An exposed β-strand poses a double chemical problem for a binder: its backbone offers hydrogen bonds that require precise alignment, while its side chains need a complementary surface. The site here, on the succinyl-CoA synthetase beta chain with its ATP-grasp domain, is a largely hydrophobic strand flanked by helices and loops.

Target sequence: MRDQSQEDPREAQAAQWELNYVALDGNIGCMVNGAGLAMGTMDIVKLHGGEPANFLDVGGGATKERVTEAFKIILSDDKVKAVLVNIFGGIVRCDPDR

The starting design was a 72-residue minibinder that paired its first strand with the target's strand and laid a helix alongside.

Starting sequence: PSESLLVKAWLEARRRWRAKHPNTVVALYIAKGEYGGYYEVIVYDRSGDTVLLYLGSDDLEEVVDDFVREAQ

Computed backbone of the complex, before any changes:
């Protein structure tokens, strides 16, 4: 059970998938696999005039299923205009030929 | 060109893209791993179900430059 100060339905949904999601006020969705990458990714967004819509850490073992669910959670925020995905490990690729 | 500068260029280009295509979401995928890095710009419909544009390469500058061109 999450406490009242962190009651965002997307945070609860993310926790069911062992994803670490924190809602923020901006419009650039962020997905990373590690808290250090999250800080750097959000800093880059801010440096270039964007504002992060969220923190989302897929954690270790970022499978295609968990990344897909993370993407759905991020897109459920109507403020999101773009998504920056910064994942070390190269687990999800959309290249049909390689 | 640094990764930070390329992300900046992508952020600016996605604004132009979205001005012409407001019901889309633009994603930049940066993945590094066993095979080195692979980079994708993917445009989805708003629901995330349909890929409308796919650009992928092992060269981030190439992917971003291609998207900048598409966003004009």
């Amino acid at each position: 059970m999450r406490d009242q100060s962190q009651e965002d339905p997307r945070e609860a949904q993310a926790a069911q998938w062992e994803l670490n999601y924190v809602a923020l006020d901006g419009n650039i969705g962020c997905m990373v696999n590690g808290a250090g990458l999250a800080m750097g990714t959000m800093d880059i967004v801010k440096l270039h005039g964007g504002e992060p819509a969220n923190f989302l850490d897929v954690g270790g073992g970022a499978t295609k299923e968990r990344v897909t669910e993370a993407f759905k959670i991020i897109l459920s925020d109507d403020k999101v205009k773009a998504v920056l995905v910064n994942i070390f490990g190269g687990i999800v690729r959309c290249d049909p030929d390689r | 060109p640094s990764e930070s500068l390329l992300v900046k260029a992508w952020l600016e280009a996605r604004r132009r893209w979205r001005a012409k295509h407001p019901n889309t979401v633009v994603a930049l995928y940066i993945a590094k791993g066993e095979y080195g890095g692979y980079y994708e710009v993917i445009v989805y419909d708003r629901s995330g179900d349909t890929v409308l544009l796919y650009l992928g390469s092992d060269d981030l500058e190439e992917v971003v430059d291609d998207f900048v061109r598409e966003a004009q």

All structures and binding outcomes here were computed, not measured. Each trial mutated the best design so far, called the baseline, and was compared with it.

## Trial 1: R18E and L28E

With R18E and L28E, predicted binding was sharply reduced. The binder's Leu28 had sat in the paired strand against target Leu84, while Arg18, on the helix, lay near target Lys81. The variant could not be placed reliably. Glutamate should suit a neighbouring lysine, so the likelier culprit was the charge beside Leu84, although neither mutation was tested alone.

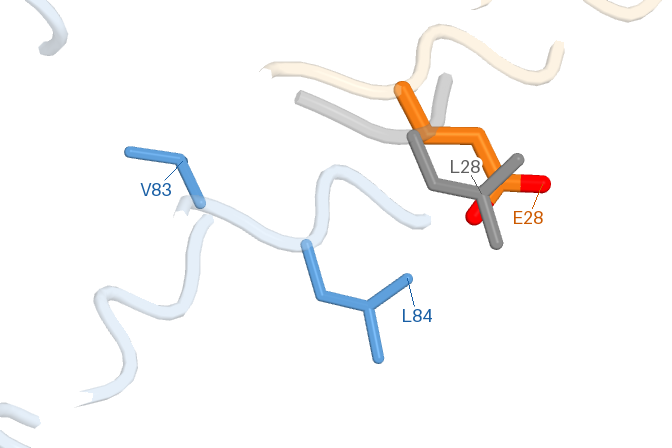
L28E, with the variant laid onto the earlier pose, showing the old side chain in gray, the new in orange, and target Val83 and Leu84 in blue. Here and below, any dashes link polar atoms that lie close in one sampled model; the text goes by what most predictions agree on, which may be fewer bonds.

## Trial 2: S4T and K8G

The helix mutations S4T and K8G were predicted to destabilize the complex. Threonine kept the backbone hydrogen bond to target His48 but lost serine's additional bond, and glycine gave up nearly all of lysine's packing on that histidine. Binder Leu11 gained contact with His48, while binder Glu40 let go of target Cys94. Glycine's flexibility may also have weakened the helix.

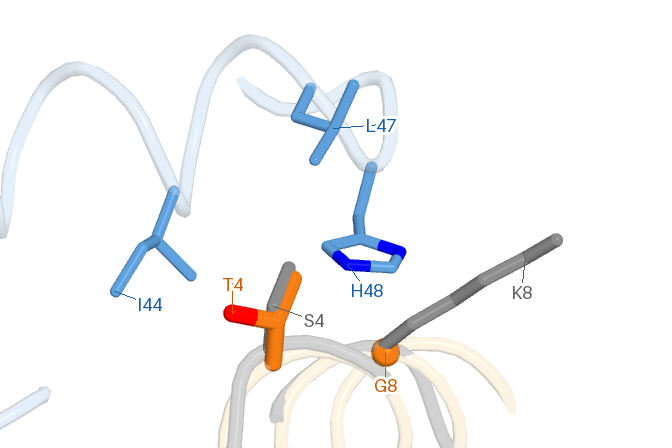
S4T and K8G beside target Ile44, Leu47 and His48.

## Trial 3: W10F and R46K

The variant carrying W10F and R46K badly underperformed in silico. In the baseline, Trp10 reached from the helix to target Ala82 and Leu84, and the binder's loop residue Arg46 hydrogen-bonded to the backbone of target Asp77 and Val80. No dependable binding geometry emerged for the variant. Phenylalanine's shorter reach or lysine's more limited hydrogen bonding could have been responsible.

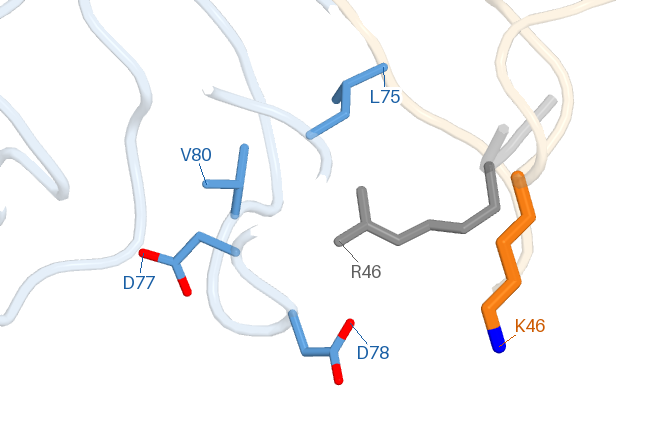
R46K, overlaid on the earlier pose, with target Leu75, Asp77, Asp78 and Val80.

## Trial 4: V7I and A31W

With V7I and A31W, predicted binding was greatly improved. Ala31, on the binder's paired strand, had only grazed the target, whereas tryptophan lay against target Ile87, Ile91, Val92 and Cys94. On the helix, Ile7 kept valine's contact with target Ile44. Covering a hydrophobic patch with a broad ring is a plausible explanation, though the mutations were not separated. Both entered the baseline.

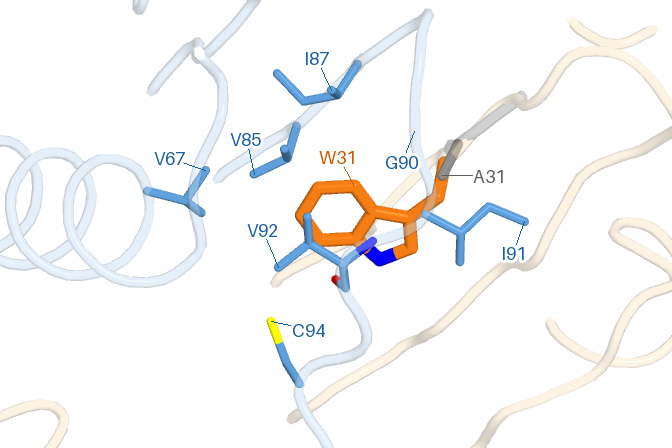
A31W among target Ile87, Ile91, Val92 and Cys94.

## Trial 5: L28D and G36S

Combining L28D with G36S gave a design predicted to bind far worse. Binder Gly36 had made no lasting target contact, but Leu28 had bonded to the backbone of target Val83 and Val85 while resting on Leu84. The variant's placement was too uncertain to read contacts from. Aspartate is costly to strip of water, which probably made it a poor fit there.

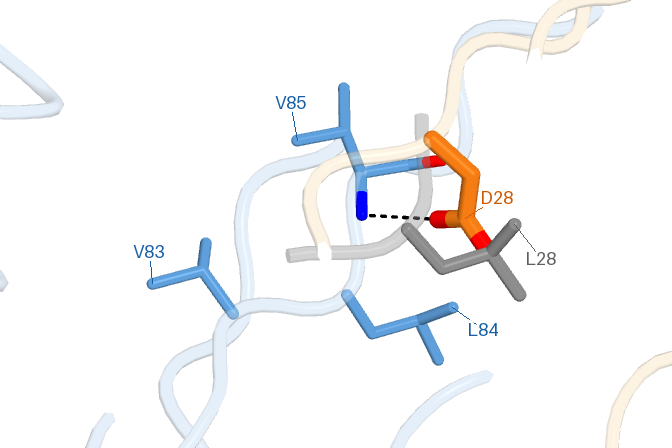
L28D with target Val83, Leu84 and Val85.

## Trial 6: G33F and E40Y

G33F and E40Y left predicted binding essentially unchanged. Where glycine had hardly reached the target, Phe33 met target Val92 and Arg93. On the binder's second strand, Tyr40 traded glutamate's hydrogen bond to the backbone of target Cys94 for packing on Pro96. Binder Trp31 also lost target Val92, so gains and losses may have cancelled. Neither mutation was kept.

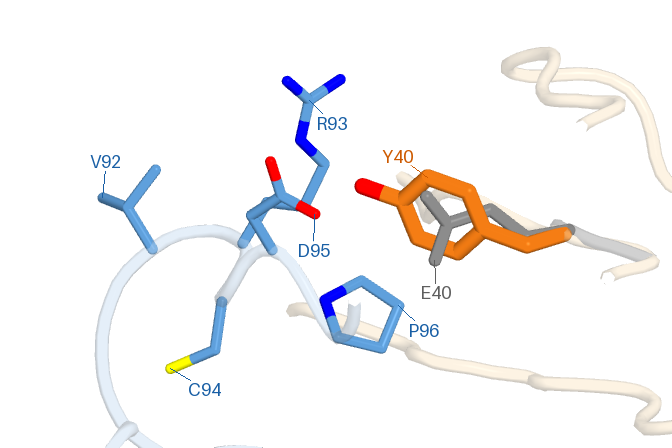
E40Y beside the target segment from Val92 to Pro96.

## Trial 7: R14M and I30L

R14M and I30L were predicted to stabilize the complex. Leu30 preserved the binder's backbone bonds to target Val85 and Ile87 and its packing on Asn86, and also reached Leu84. On the helix, Met14 touched target Ala82 as arginine had, but without a charge. Binder Ile7 gained target Leu84, and binder Lys32 hydrogen-bonded to target Asn86. Fuller nonpolar coverage around Leu84 may explain the gain, and both mutations were carried forward.

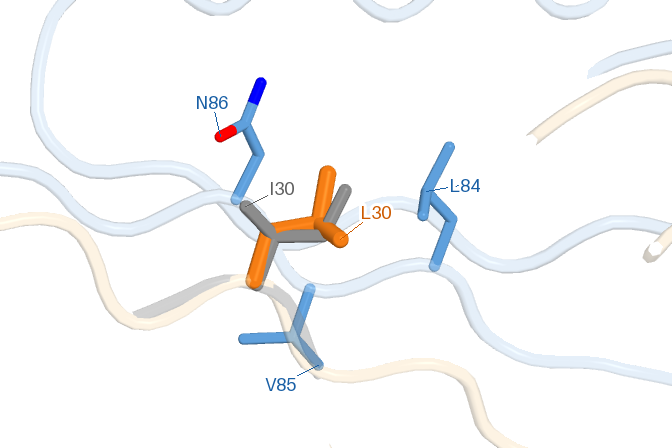
I30L with target Leu84, Val85 and Asn86.

## Trial 8: K8R and M14F

The K8R and M14F variant underperformed the baseline in silico. Arg8 lay against target His48 just as lysine had, and Phe14 extended methionine's contact with target Ala82 to target Ile28 and Lys81. Binder Tyr29 lost target Cys94, but binder Arg18 escaped a close like-charge approach to Lys81. These contacts do not clearly explain the decline.

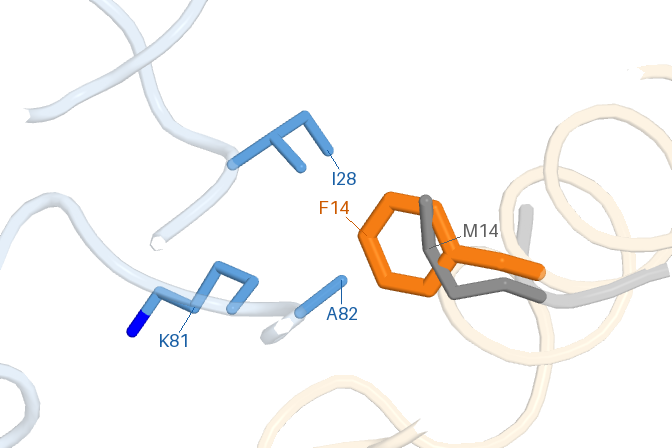
M14F near target Ile28, Lys81 and Ala82.

## Trial 9: W10F and W31L

Predicted binding was reduced by W10F and W31L. Phe10 failed to hold tryptophan's contacts with target Ala82 and Leu84. Binder Trp31 had by now covered target Val85, Ile87, Ile91, Val92 and Arg93, and leucine merely brushed part of that surface. Both replacements seemed too small to span the gap, so either could have contributed.

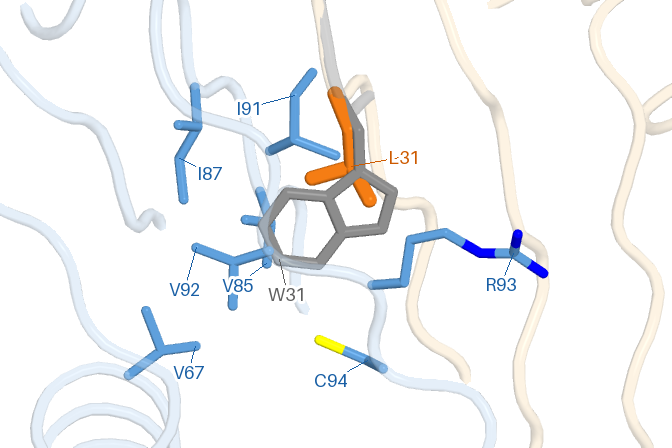
W31L with target Val85, Ile87, Ile91, Val92 and Arg93.

## Trial 10: S4N and V25L

S4N with V25L was predicted to destabilize the complex severely. Asn4 rested on target Ile44, giving up serine's hydrogen bonds to His48. Leu25, early in the binder's paired strand, kept target Leu75 and added Val80, Lys81 and Ala82. However, binder Ile7 and Trp10 both came off target Leu84, suggesting that the added contacts came at the expense of the helix's fit.

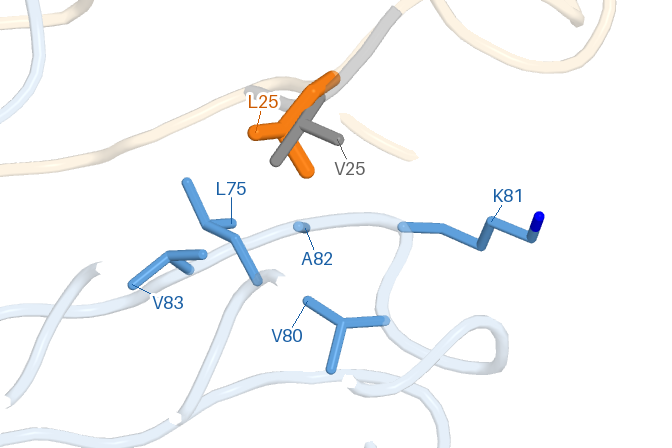
V25L among target Leu75, Val80, Lys81, Ala82 and Val83.

## Trial 11: E3D and L28K

After E3D and L28K, the design was predicted to bind much worse. Asp3 lost only glutamate's glancing contact with target Asn86. Lys28 retained leucine's backbone bonds and still touched target Leu84, but binder Ile7 and Leu30 no longer did. A charge probably disrupted this hydrophobic cluster even though the strands stayed paired.

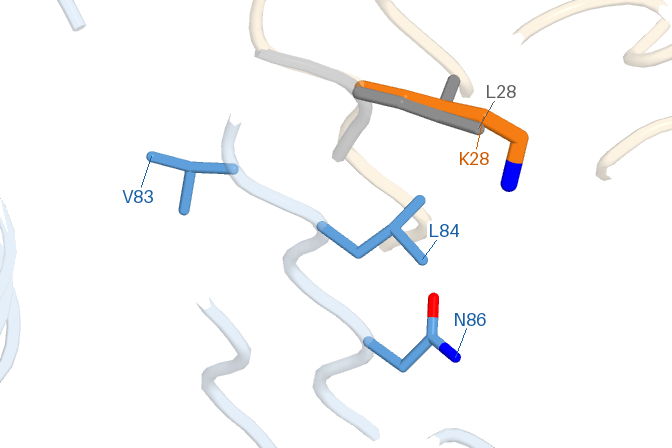
L28K beside target Val83, Leu84 and Asn86.

## Trial 12: V26A and A27L

The adjacent strand mutations V26A and A27L greatly reduced predicted binding. Ala26 kept the backbone bond to target Val83 but lost the one to Lys81. Leu27 pressed against target Phe71 and Val83, which alanine had only skimmed. Meanwhile binder Trp10 lost target Leu84 and binder Trp31 lost target Val85, so redistributing bulk may have unsettled packing along the strand.

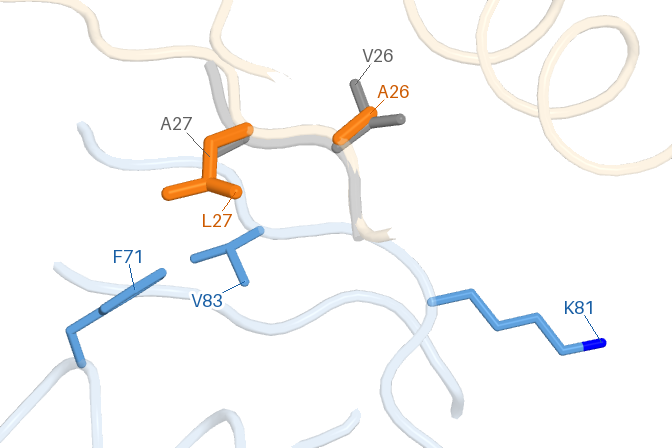
V26A and A27L with target Phe71, Lys81 and Val83.

## Trial 13: L28V and L30E

L28V plus L30E underperformed by a wide margin in silico. Both binder leucines had contacted target Leu84 while their backbones paired with the target strand, and the variant yielded no trustworthy arrangement. Glutamate in that nonpolar cluster is a reasonable suspect, although the shorter valine may also have cost packing.

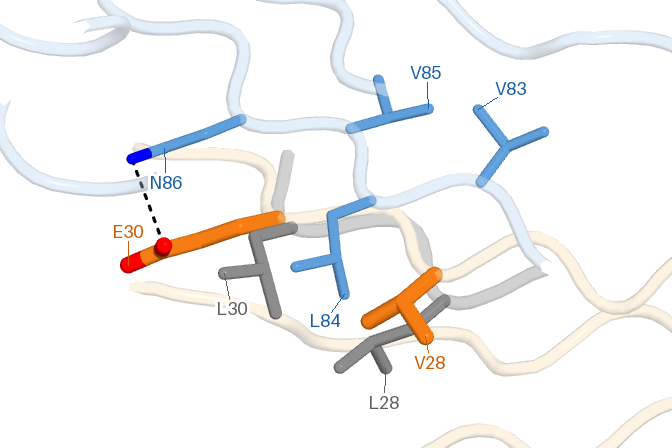
L28V and L30E along the target strand from Val83 to Asn86.

## Trial 14: K8V and Y44Q

A large drop in predicted binding followed K8V and Y44Q. Val8 still touched target His48, but binder Ser4 lost its hydrogen bonds there and binder Ile7 left target Leu84. On the binder's second strand, Gln44 scarcely reached target Phe71, where tyrosine had supplied an aromatic partner. Either the disturbed helix or the missing ring could account for the result.

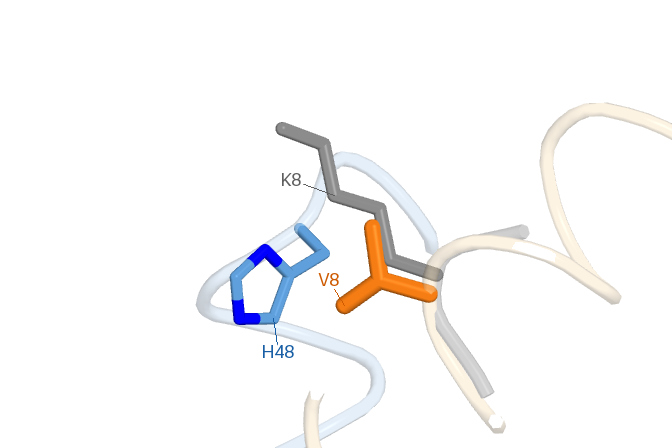
K8V next to target His48.

## Trial 15: L5M and W10I

L5M and W10I were predicted to destabilize the complex strongly. Binder position 5 had no persistent target contact with either side chain. Ile10 lost tryptophan's hold on target Ala82 and Leu84, and binder Ile7, Val26 and Trp31 also shed contacts. As with phenylalanine earlier, the simplest reading is that a smaller side chain could not bridge from helix to target.

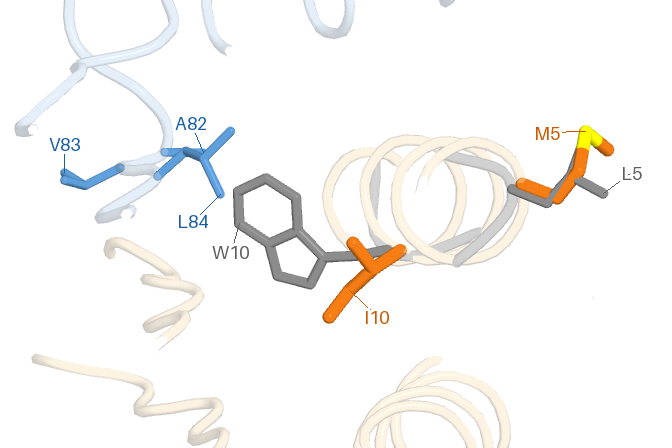
W10I and L5M with target Ala82, Val83 and Leu84.

## Trial 16: R18K and E40Q

With R18K and E40Q, predicted binding stayed about level. Lys18 rested on target Lys81 without arginine's close like-charge approach, and Gln40 preserved the hydrogen bond to the backbone of target Cys94. That bond apparently did not require a charged side chain. The baseline was retained.

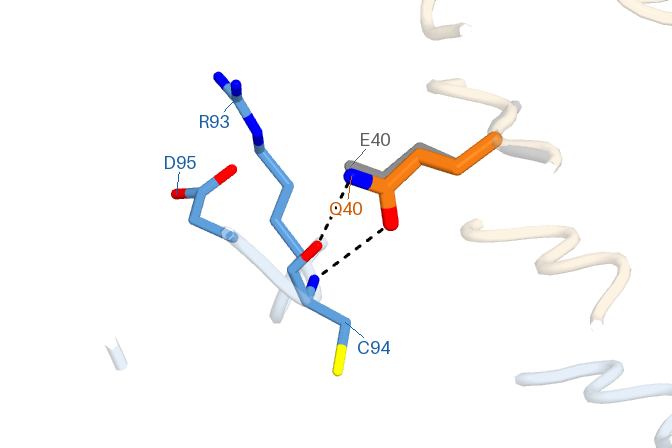
E40Q beside target Arg93, Cys94 and Asp95.

## What this target wants

The best design came from trial 7 and carried V7I, R14M, I30L and A31W. It was predicted to bind far better than the start, with a confidently modelled interface.

Final sequence: PSESLLIKAWLEAMRRWRAKHPNTVVALYLWKGEYGGYYEVIVYDRSGDTVLLYLGSDDLEEVVDDFVREAQ

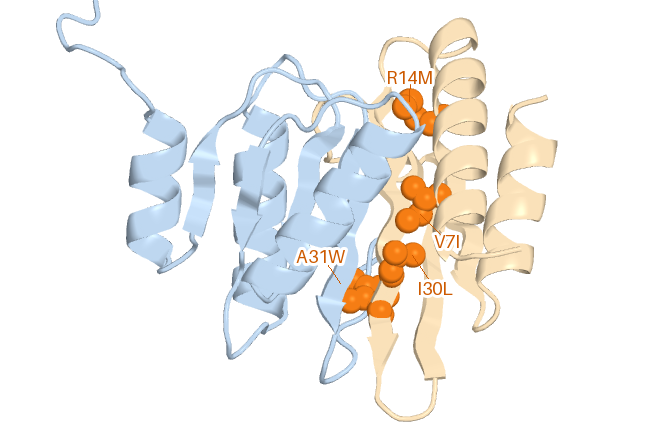
The final complex, with the target in pale blue, the binder in pale orange, and side chains that differ from the start as orange spheres.

The predictions favor a binder strand whose positions 26, 28, 30 and 32 pair with the target backbone from Lys81 to Gly89. Around target Leu84, they favor a hydrophobic cluster of binder Ile7, Trp10, Leu28 and Leu30, with Met14 nearby on target Ala82. On the strand's other face, they favor a large aromatic at binder position 31, covering target Ile87, Ile91 and Val92.

At the edges, the best model kept binder Ser4 and Lys8 on target His48, binder Tyr44 on target Phe71, and binder Arg46 on the target loop around Asp77. Binder position 40 appeared tolerant of change.

Because mutations came in pairs, individual assignments remain inferences. Still, the predictions argue against charges at binder positions 28 and 30, smaller replacements for Trp10 or Trp31, and extra bulk at 14, 25 or 27, where more contacts came with worse predicted binding.